# Side-chain replacements in a minibinder against a heme biosynthesis enzyme

The surface covered by the binder was a mostly helical patch on a heme biosynthesis enzyme from Planctomycetaceae. It combined leucine, methionine, alanine and aromatic side chains with several charged ones, and the 87-residue minibinder faced it with its second and fourth helices.

Target sequence: MSRLEKLKQMLQETPQDSFLRYALALELVKAGETTSGLEALDSLIADDPDYVAAYFQKAQVLAEDEQTVLAREACQAGIVAAKRVGDAHAAGEMTAFLETLED

Starting binder: MVKGLENFKSIDELVDPDLTLEEIREVTEYLAENGMISYVMEFFAKVFLLALDNPRLAKRLKIVLEEFSEDNPQYADQLKSAIEYLN

Predicted complex (target, then binder):
Amino acid sequence: MSRLEKLKQMLQETPQDSFLRYALALELVKAGETTSGLEALDSLIADDPDYVAAYFQKAQVLAEDEQTVLAREACQAGIVAAKRVGDAHAAGEMTAFLETLED
Amino acid sequence: MVKGLENFKSIDELVDPDLTLEEIREVTEYLAENGMISYVMEFFAKVFLLALDNPRLAKRLKIVLEEFSEDNPQYADQLKSAIEYLN
Repeated sequence: MSRLEKLKQMLQETPQDSFLRYALALELVKAGETTSGLEALDSLIADDPDYVAAYFQKAQVLAEDEQTVLAREACQAGIVAAKRVGDAHAAGEMTAFLETLED
Repeated sequence: MVKGLENFKSIDELVDPDLTLEEIREVTEYLAENGMISYVMEFFAKVFLLALDNPRLAKRLKIVLEEFSEDNPQYADQLKSAIEYLN
């Protein structure tokens, strides 16, 4: 059974688990299914807008795919989310990453 | 000491099915001490994916997730399911 199949099986039992959904998105990107991975991150963010790591991962995937404008937008949204939950480390991390992105 | 820890370009360079308990701790501590919290979460998720096929790695990761959650309560809820699944 593949890792994707195992993750989907776990998600049948706990369909709203943010960590498992995040792990699924990472596995999709690794498998070359970048569009599906970004959709999984977007769906996770829609259901759990305080899941800060998802924003940073989205920004990194978009930047690697040379979608710099969208990467900046994802990063800025992640900074807002990090500040909303009081996670200064995550906000600083994404602020630094945002500064590396060229427009 | 985990090779490339101080100059990695991708978390994938640090993820390995043969990671020892001390290596998982070392990567986690380095990332956390440098304020790289989203990278900690990425590292945990990627090692978790390998652990699905590797019971020894699963046991090692579970220990570190429990330690990290105790030391960093603000992230404990995000890691609760992973800890429970790695039993």

All structures and outcomes described here were computed, not measured. Each trial altered the parent sequence, meaning the best design up to that point.

## Trial 1: Asparagine in place of Met36

The sequence containing asparagine in place of Met36 was predicted to bind about as tightly as the parent sequence. Both side chains at this binder loop position only grazed the target's Glu93, so there was probably little to gain or lose. Methionine stayed.

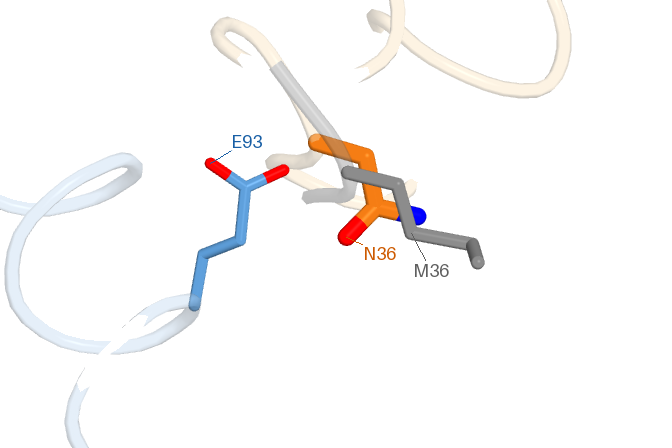
Asparagine (orange) in place of the binder's Met36 (gray), with the target's Glu93 (blue). Only one of the repeated predictions is pictured each time, with dashes for its possible hydrogen bonds; the description keeps to bonds found in a majority of the models.

## Trial 2: Isoleucine in place of Phe48

The binder with isoleucine in place of Phe48 fell far short of the parent sequence in predicted binding. From helix 2, phenylalanine had rested against the target's Met10, Phe19 and Leu20, whereas isoleucine reached only Phe19. The smaller, branched side chain apparently underfilled this hydrophobic patch, even though the binder's Tyr85 picked up Leu20. Phenylalanine was kept.

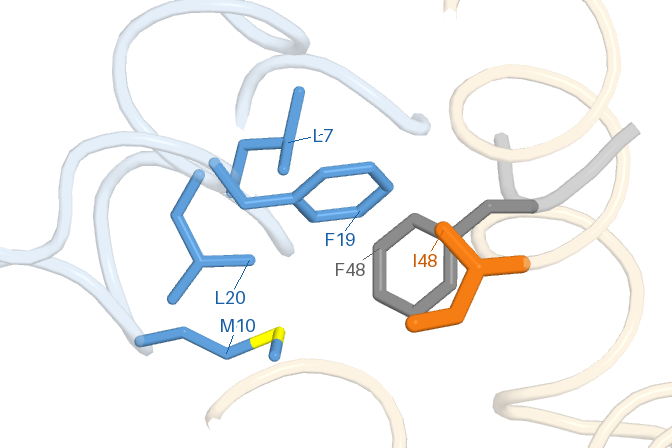
Isoleucine in place of Phe48, with the target's Leu7, Met10, Phe19 and Leu20.

## Trial 3: Isoleucine in place of Leu52

With isoleucine in place of Leu52, modelled engagement with the target remained steady. This helix 2 position still met the target's Lys6 and Met10, but lost its contact with Leu7 and its backbone hydrogen bond to Lys6. Similar hydrophobic bulk seemed sufficient, though the replacement was not adopted.

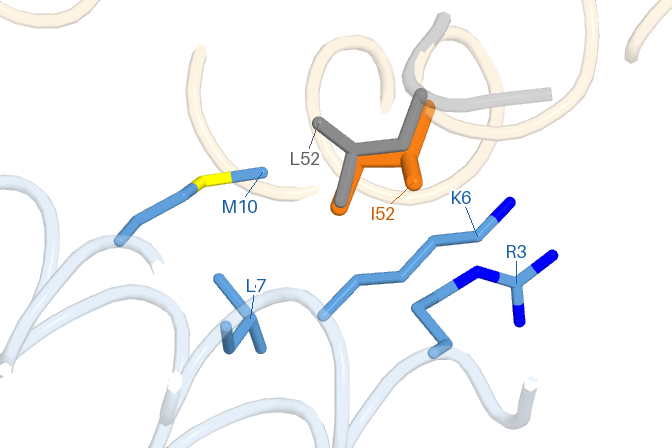
Isoleucine in place of Leu52, with the target's Arg3, Lys6, Leu7 and Met10.

## Trial 4: Phenylalanine in place of Tyr85

When phenylalanine was introduced in place of Tyr85, predicted binding was essentially unchanged. The ring, on helix 4, stayed against the target's Met10 and also reached Leu20, suggesting that the tyrosine hydroxyl contributed little in this design. Tyrosine remained.

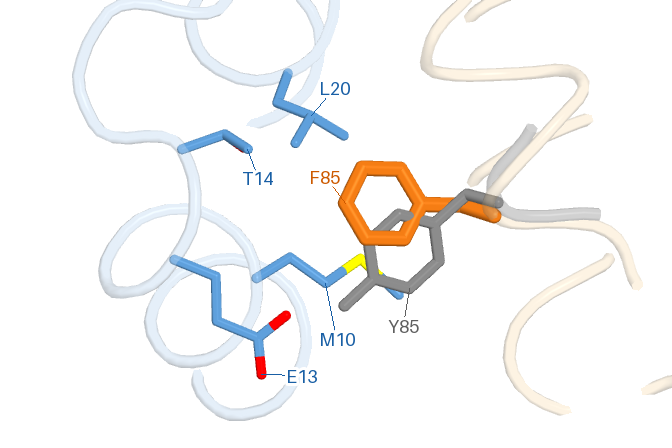
Phenylalanine in place of Tyr85, with the target's Met10, Glu13, Thr14 and Leu20.

## Trial 5: Aspartate in place of Leu50

The sequence containing aspartate in place of Leu50 bound with much the same computed tightness. Leucine, on helix 2, had only brushed the target's Arg3, and aspartate formed a salt bridge with it. However, the binder's Asp53 lost its salt bridge to the target's Lys6, so the two changes may have cancelled. Leucine stayed.

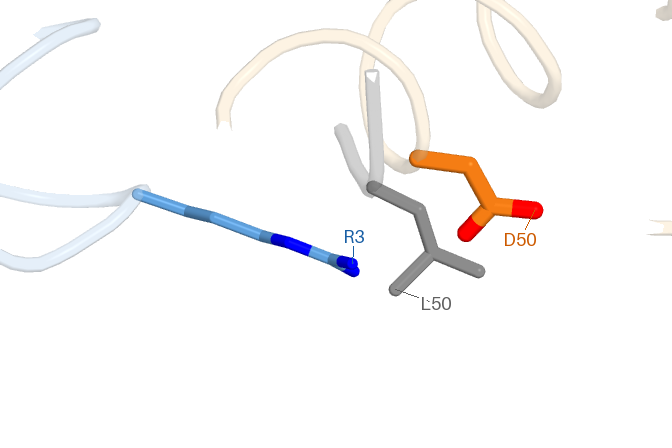
Aspartate in place of Leu50, with the target's Arg3.

## Trial 6: Asparagine in place of Ser81

The binder with asparagine in place of Ser81 was predicted to outbind the parent sequence. Serine, on helix 4, had hydrogen-bonded to Asp17 in a target loop, and the longer asparagine kept that bond while also nestling against the residue. Nearby, the binder's Gln78 gained a hydrogen bond to the target's Tyr51, and its Tyr85 gained others to the target's Glu13 and Met10 backbone. The amide may have seated this helix better. It was carried forward.

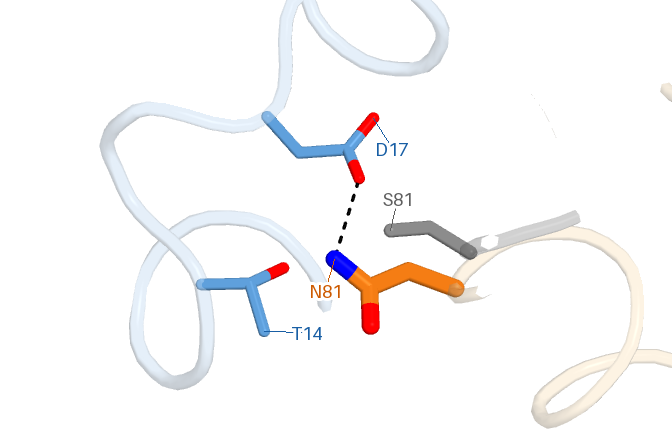
Asparagine in place of Ser81, with the target's Thr14 and Asp17.

## Trial 7: Aspartate in place of Gln78

Predicted engagement held steady with aspartate in place of Gln78. The shorter side chain on helix 4 gave up glutamine's hydrogen bond and packing with the target's Tyr51, and merely skimmed Asp17, Phe19 and Tyr51. The binder's Ser38 meanwhile met the target's Ala53. The Tyr51 bond therefore looked dispensable, but glutamine was retained.

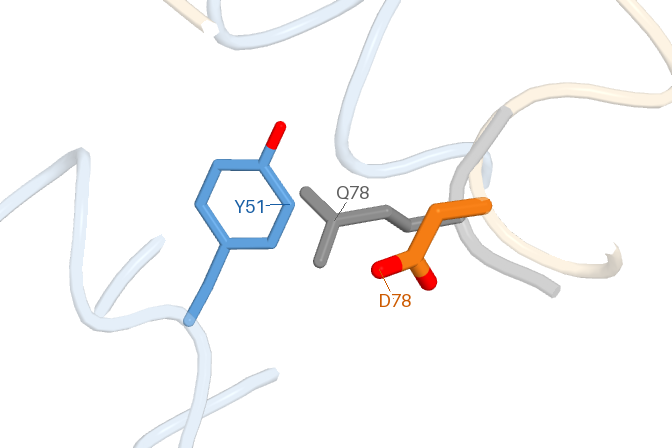
Aspartate in place of Gln78, with the target's Tyr51.

## Trial 8: Alanine in place of Leu52

Introducing alanine in place of Leu52 weakened predicted binding. Leucine had lain against the target's Arg3, Lys6, Leu7 and Met10, while alanine scarcely reached Lys6. Since isoleucine had been tolerated, the position appeared to need hydrophobic bulk more than an exact shape. Leucine was kept.

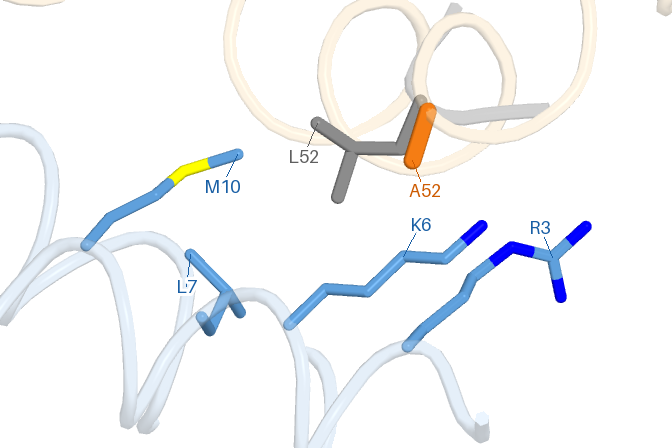
Alanine in place of Leu52, with the target's Arg3, Lys6, Leu7 and Met10.

## Trial 9: Aspartate in place of Ala45

The sequence containing aspartate in place of Ala45 was predicted to bind far more loosely. Alanine's methyl group, on helix 2, had fitted against the target's Phe19, Tyr22 and Ala23. Aspartate touched these and Leu26 too, but burying a charge among such residues probably cost far more than the added contact returned. Elsewhere, the binder's Gln78 lost its hydrogen bond to the target's Tyr51. Alanine stayed.

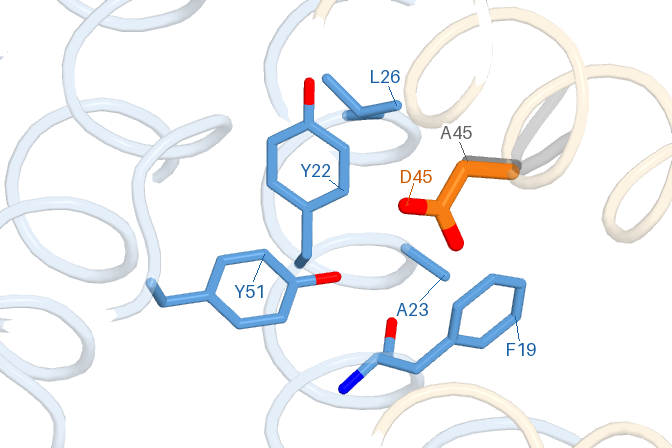
Aspartate in place of Ala45, with the target's Phe19, Tyr22, Ala23, Leu26 and Tyr51.

## Trial 10: Lysine in place of Phe48 and phenylalanine in place of Gln78

The binder with lysine in place of Phe48 and phenylalanine in place of Gln78 greatly underperformed the parent sequence in the prediction. It could not be placed reliably on the target, so its contacts were unknown. A charge facing the target's Met10, Phe19 and Leu20 was a plausible cause, but the change opposite Tyr51 could also have contributed. Neither replacement was kept.

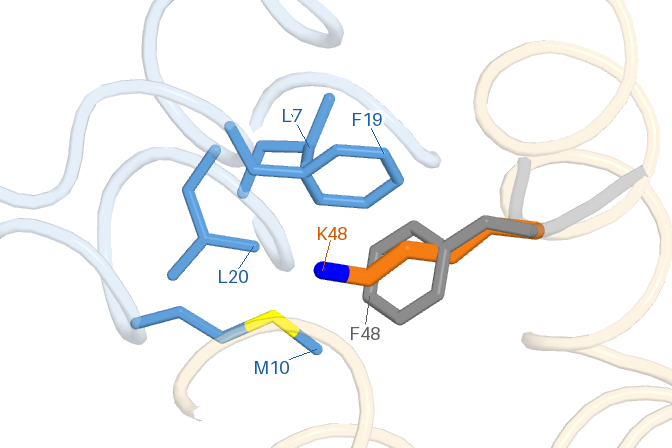
Lysine in place of Phe48, with the variant superimposed on the earlier design's pose, beside the target's Leu7, Met10, Phe19 and Leu20.

## Trial 11: Tryptophan in place of Ala45

Modelled engagement faded sharply with tryptophan in place of Ala45. The large ring kept alanine's partners and added the target's Leu26, but the binder's Tyr39, Met41 and Phe44 lost their respective contacts with the target's Phe56, Ala53 and Phe19. Tryptophan probably wedged helix 2 away from the surface. Together with the aspartate result, this suggested a site suited to a small, nonpolar residue. Alanine remained.

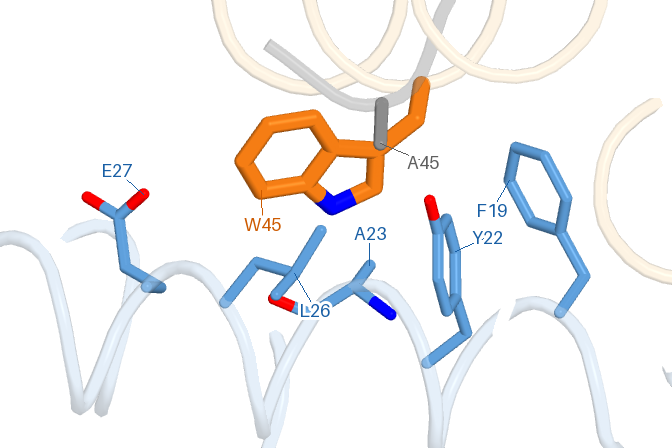
Tryptophan in place of Ala45, with the target's Phe19, Tyr22, Ala23, Leu26 and Glu27.

## Trial 12: Phenylalanine in place of Tyr39 and valine in place of Leu49

When phenylalanine was introduced in place of Tyr39 and valine in place of Leu49, both on helix 2, predicted binding hardly moved. Phenylalanine lay against the target's Phe56 and Glu93, without tyrosine's backbone hydrogen bond to the latter. Valine traded packing against the target's Leu7 for Arg3 and still met Glu27. These conservative replacements seemed to rearrange contacts without net benefit, and neither was adopted.

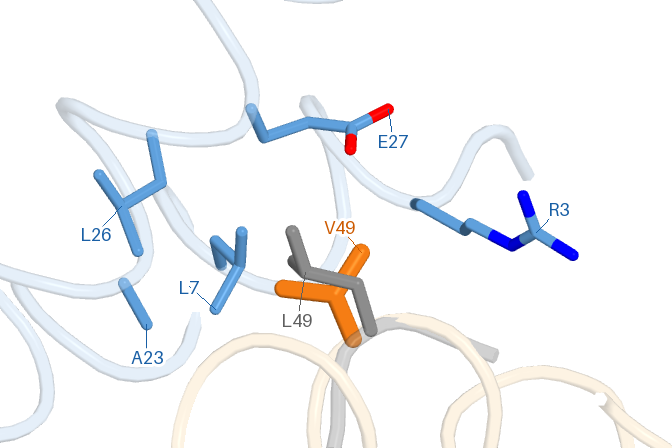
Valine in place of Leu49, with the target's Arg3, Leu7, Ala23, Leu26 and Glu27.

## Trial 13: Alanine in place of Leu50

The sequence containing alanine in place of Leu50 was expected to bind about as tightly as the parent sequence. Like leucine, alanine made only glancing contact with the target's Arg3, although contacts shifted around the binder's Ser38. With aspartate also tolerated, this side chain appeared to matter little. Leucine stayed.

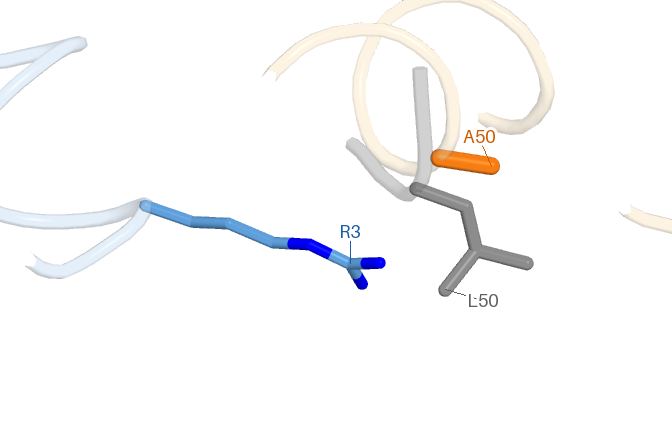
Alanine in place of Leu50, with the target's Arg3.

## Trial 14: Alanine in place of Ser38 and phenylalanine in place of Met41

The binder with alanine in place of Ser38 and phenylalanine in place of Met41 surpassed the parent sequence in predicted binding. On helix 2, serine had touched the target's Phe56 and hydrogen-bonded to Glu93, whereas alanine settled against Ala53. Position 41 switched from the target's Ala53 to Phe19, and the binder's Tyr39 gained contact with the target's His89 and a hydrogen bond to Glu93. Better nonpolar fit may have outweighed the lost bonds, though neither replacement could be credited alone. Both were carried forward.

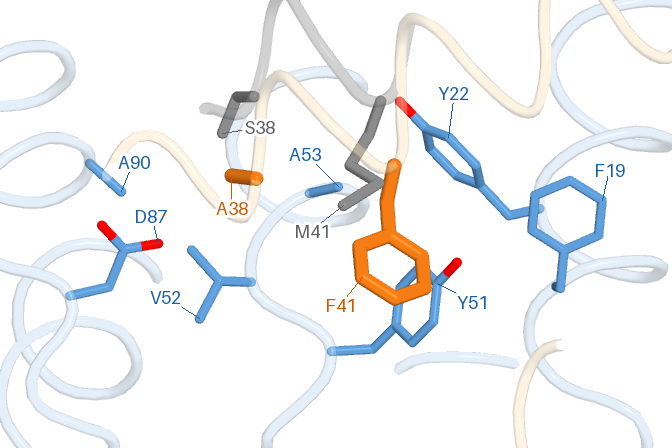
Alanine in place of Ser38 and phenylalanine in place of Met41, with target residues including Phe19, Val52, Ala53 and Asp87.

## Trial 15: Glutamine in place of Tyr39

Computed engagement remained steady with glutamine in place of Tyr39. The ring's packing against the target's Phe56 and His89 disappeared, but glutamine hydrogen-bonded to both His89 and Glu93. Polar contacts apparently compensated for the aromatic ones. The parent sequence was unchanged.

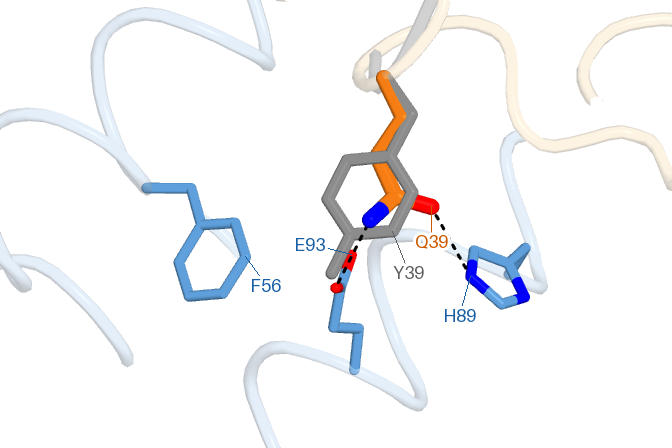
Glutamine in place of Tyr39, with the target's Phe56, His89 and Glu93.

## Trial 16: Lysine in place of Tyr39

When lysine was introduced in place of Tyr39, predicted binding improved. Lysine left the target's Phe56, stayed against His89 and formed a salt bridge with Glu93 where tyrosine had made a hydrogen bond. Because neutral glutamine had brought no gain, the positive charge was the likely advantage. Lysine was kept.

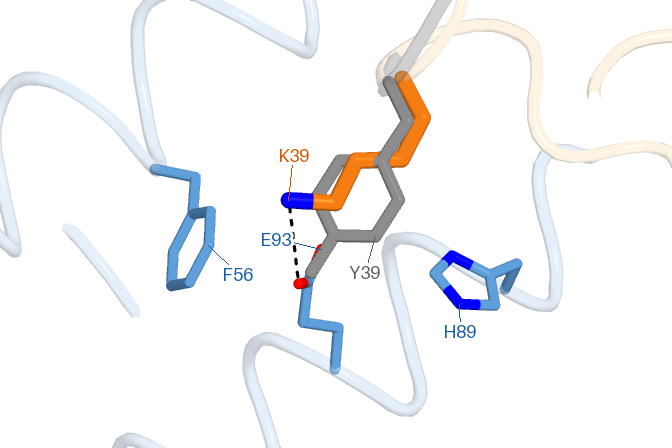
Lysine in place of Tyr39, with the target's Phe56, His89 and Glu93.

## The resulting design

The best design carried Ala38, Lys39, Phe41 and Asn81. Its interface was modelled with confidence, and its predicted binding was far better than that of the starting binder.

Final binder: MVKGLENFKSIDELVDPDLTLEEIREVTEYLAENGMIAKVFEFFAKVFLLALDNPRLAKRLKIVLEEFSEDNPQYADQLKNAIEYLN

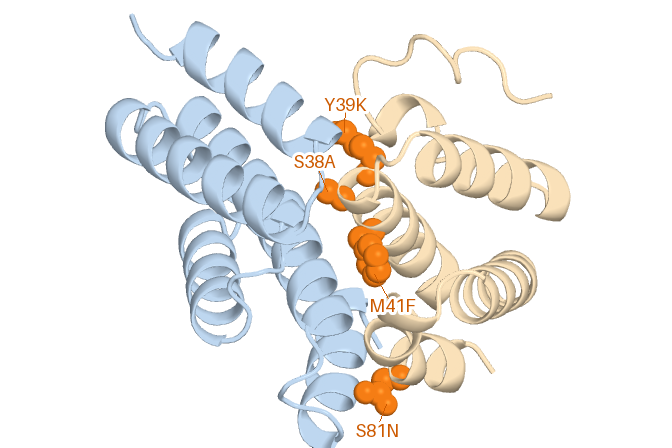
The final complex, with the target in pale blue, the binder in pale orange and the side chains that differ from the start as orange spheres.

## What this target wanted from a binder

The predictions favored a hydrophobic core on binder helix 2: a small alanine at 45 against the target's Phe19 and Tyr22, an aromatic ring at 48 across Met10, Phe19 and Leu20, and leucine-sized bulk at 52 near Lys6. Charge or bulk at 45 and smaller side chains at 48 or 52 were the changes to avoid.

Around that core, they favored a positive charge at binder position 39 facing the target's Glu93, asparagine at 81 facing its Asp17, and alanine at 38 paired with phenylalanine at 41. Binder positions 36, 50, 78 and 85 tolerated the single replacements tried. Extra contacts alone did not ensure better predicted binding, which seemed to depend on each side chain suiting its site in both size and polarity.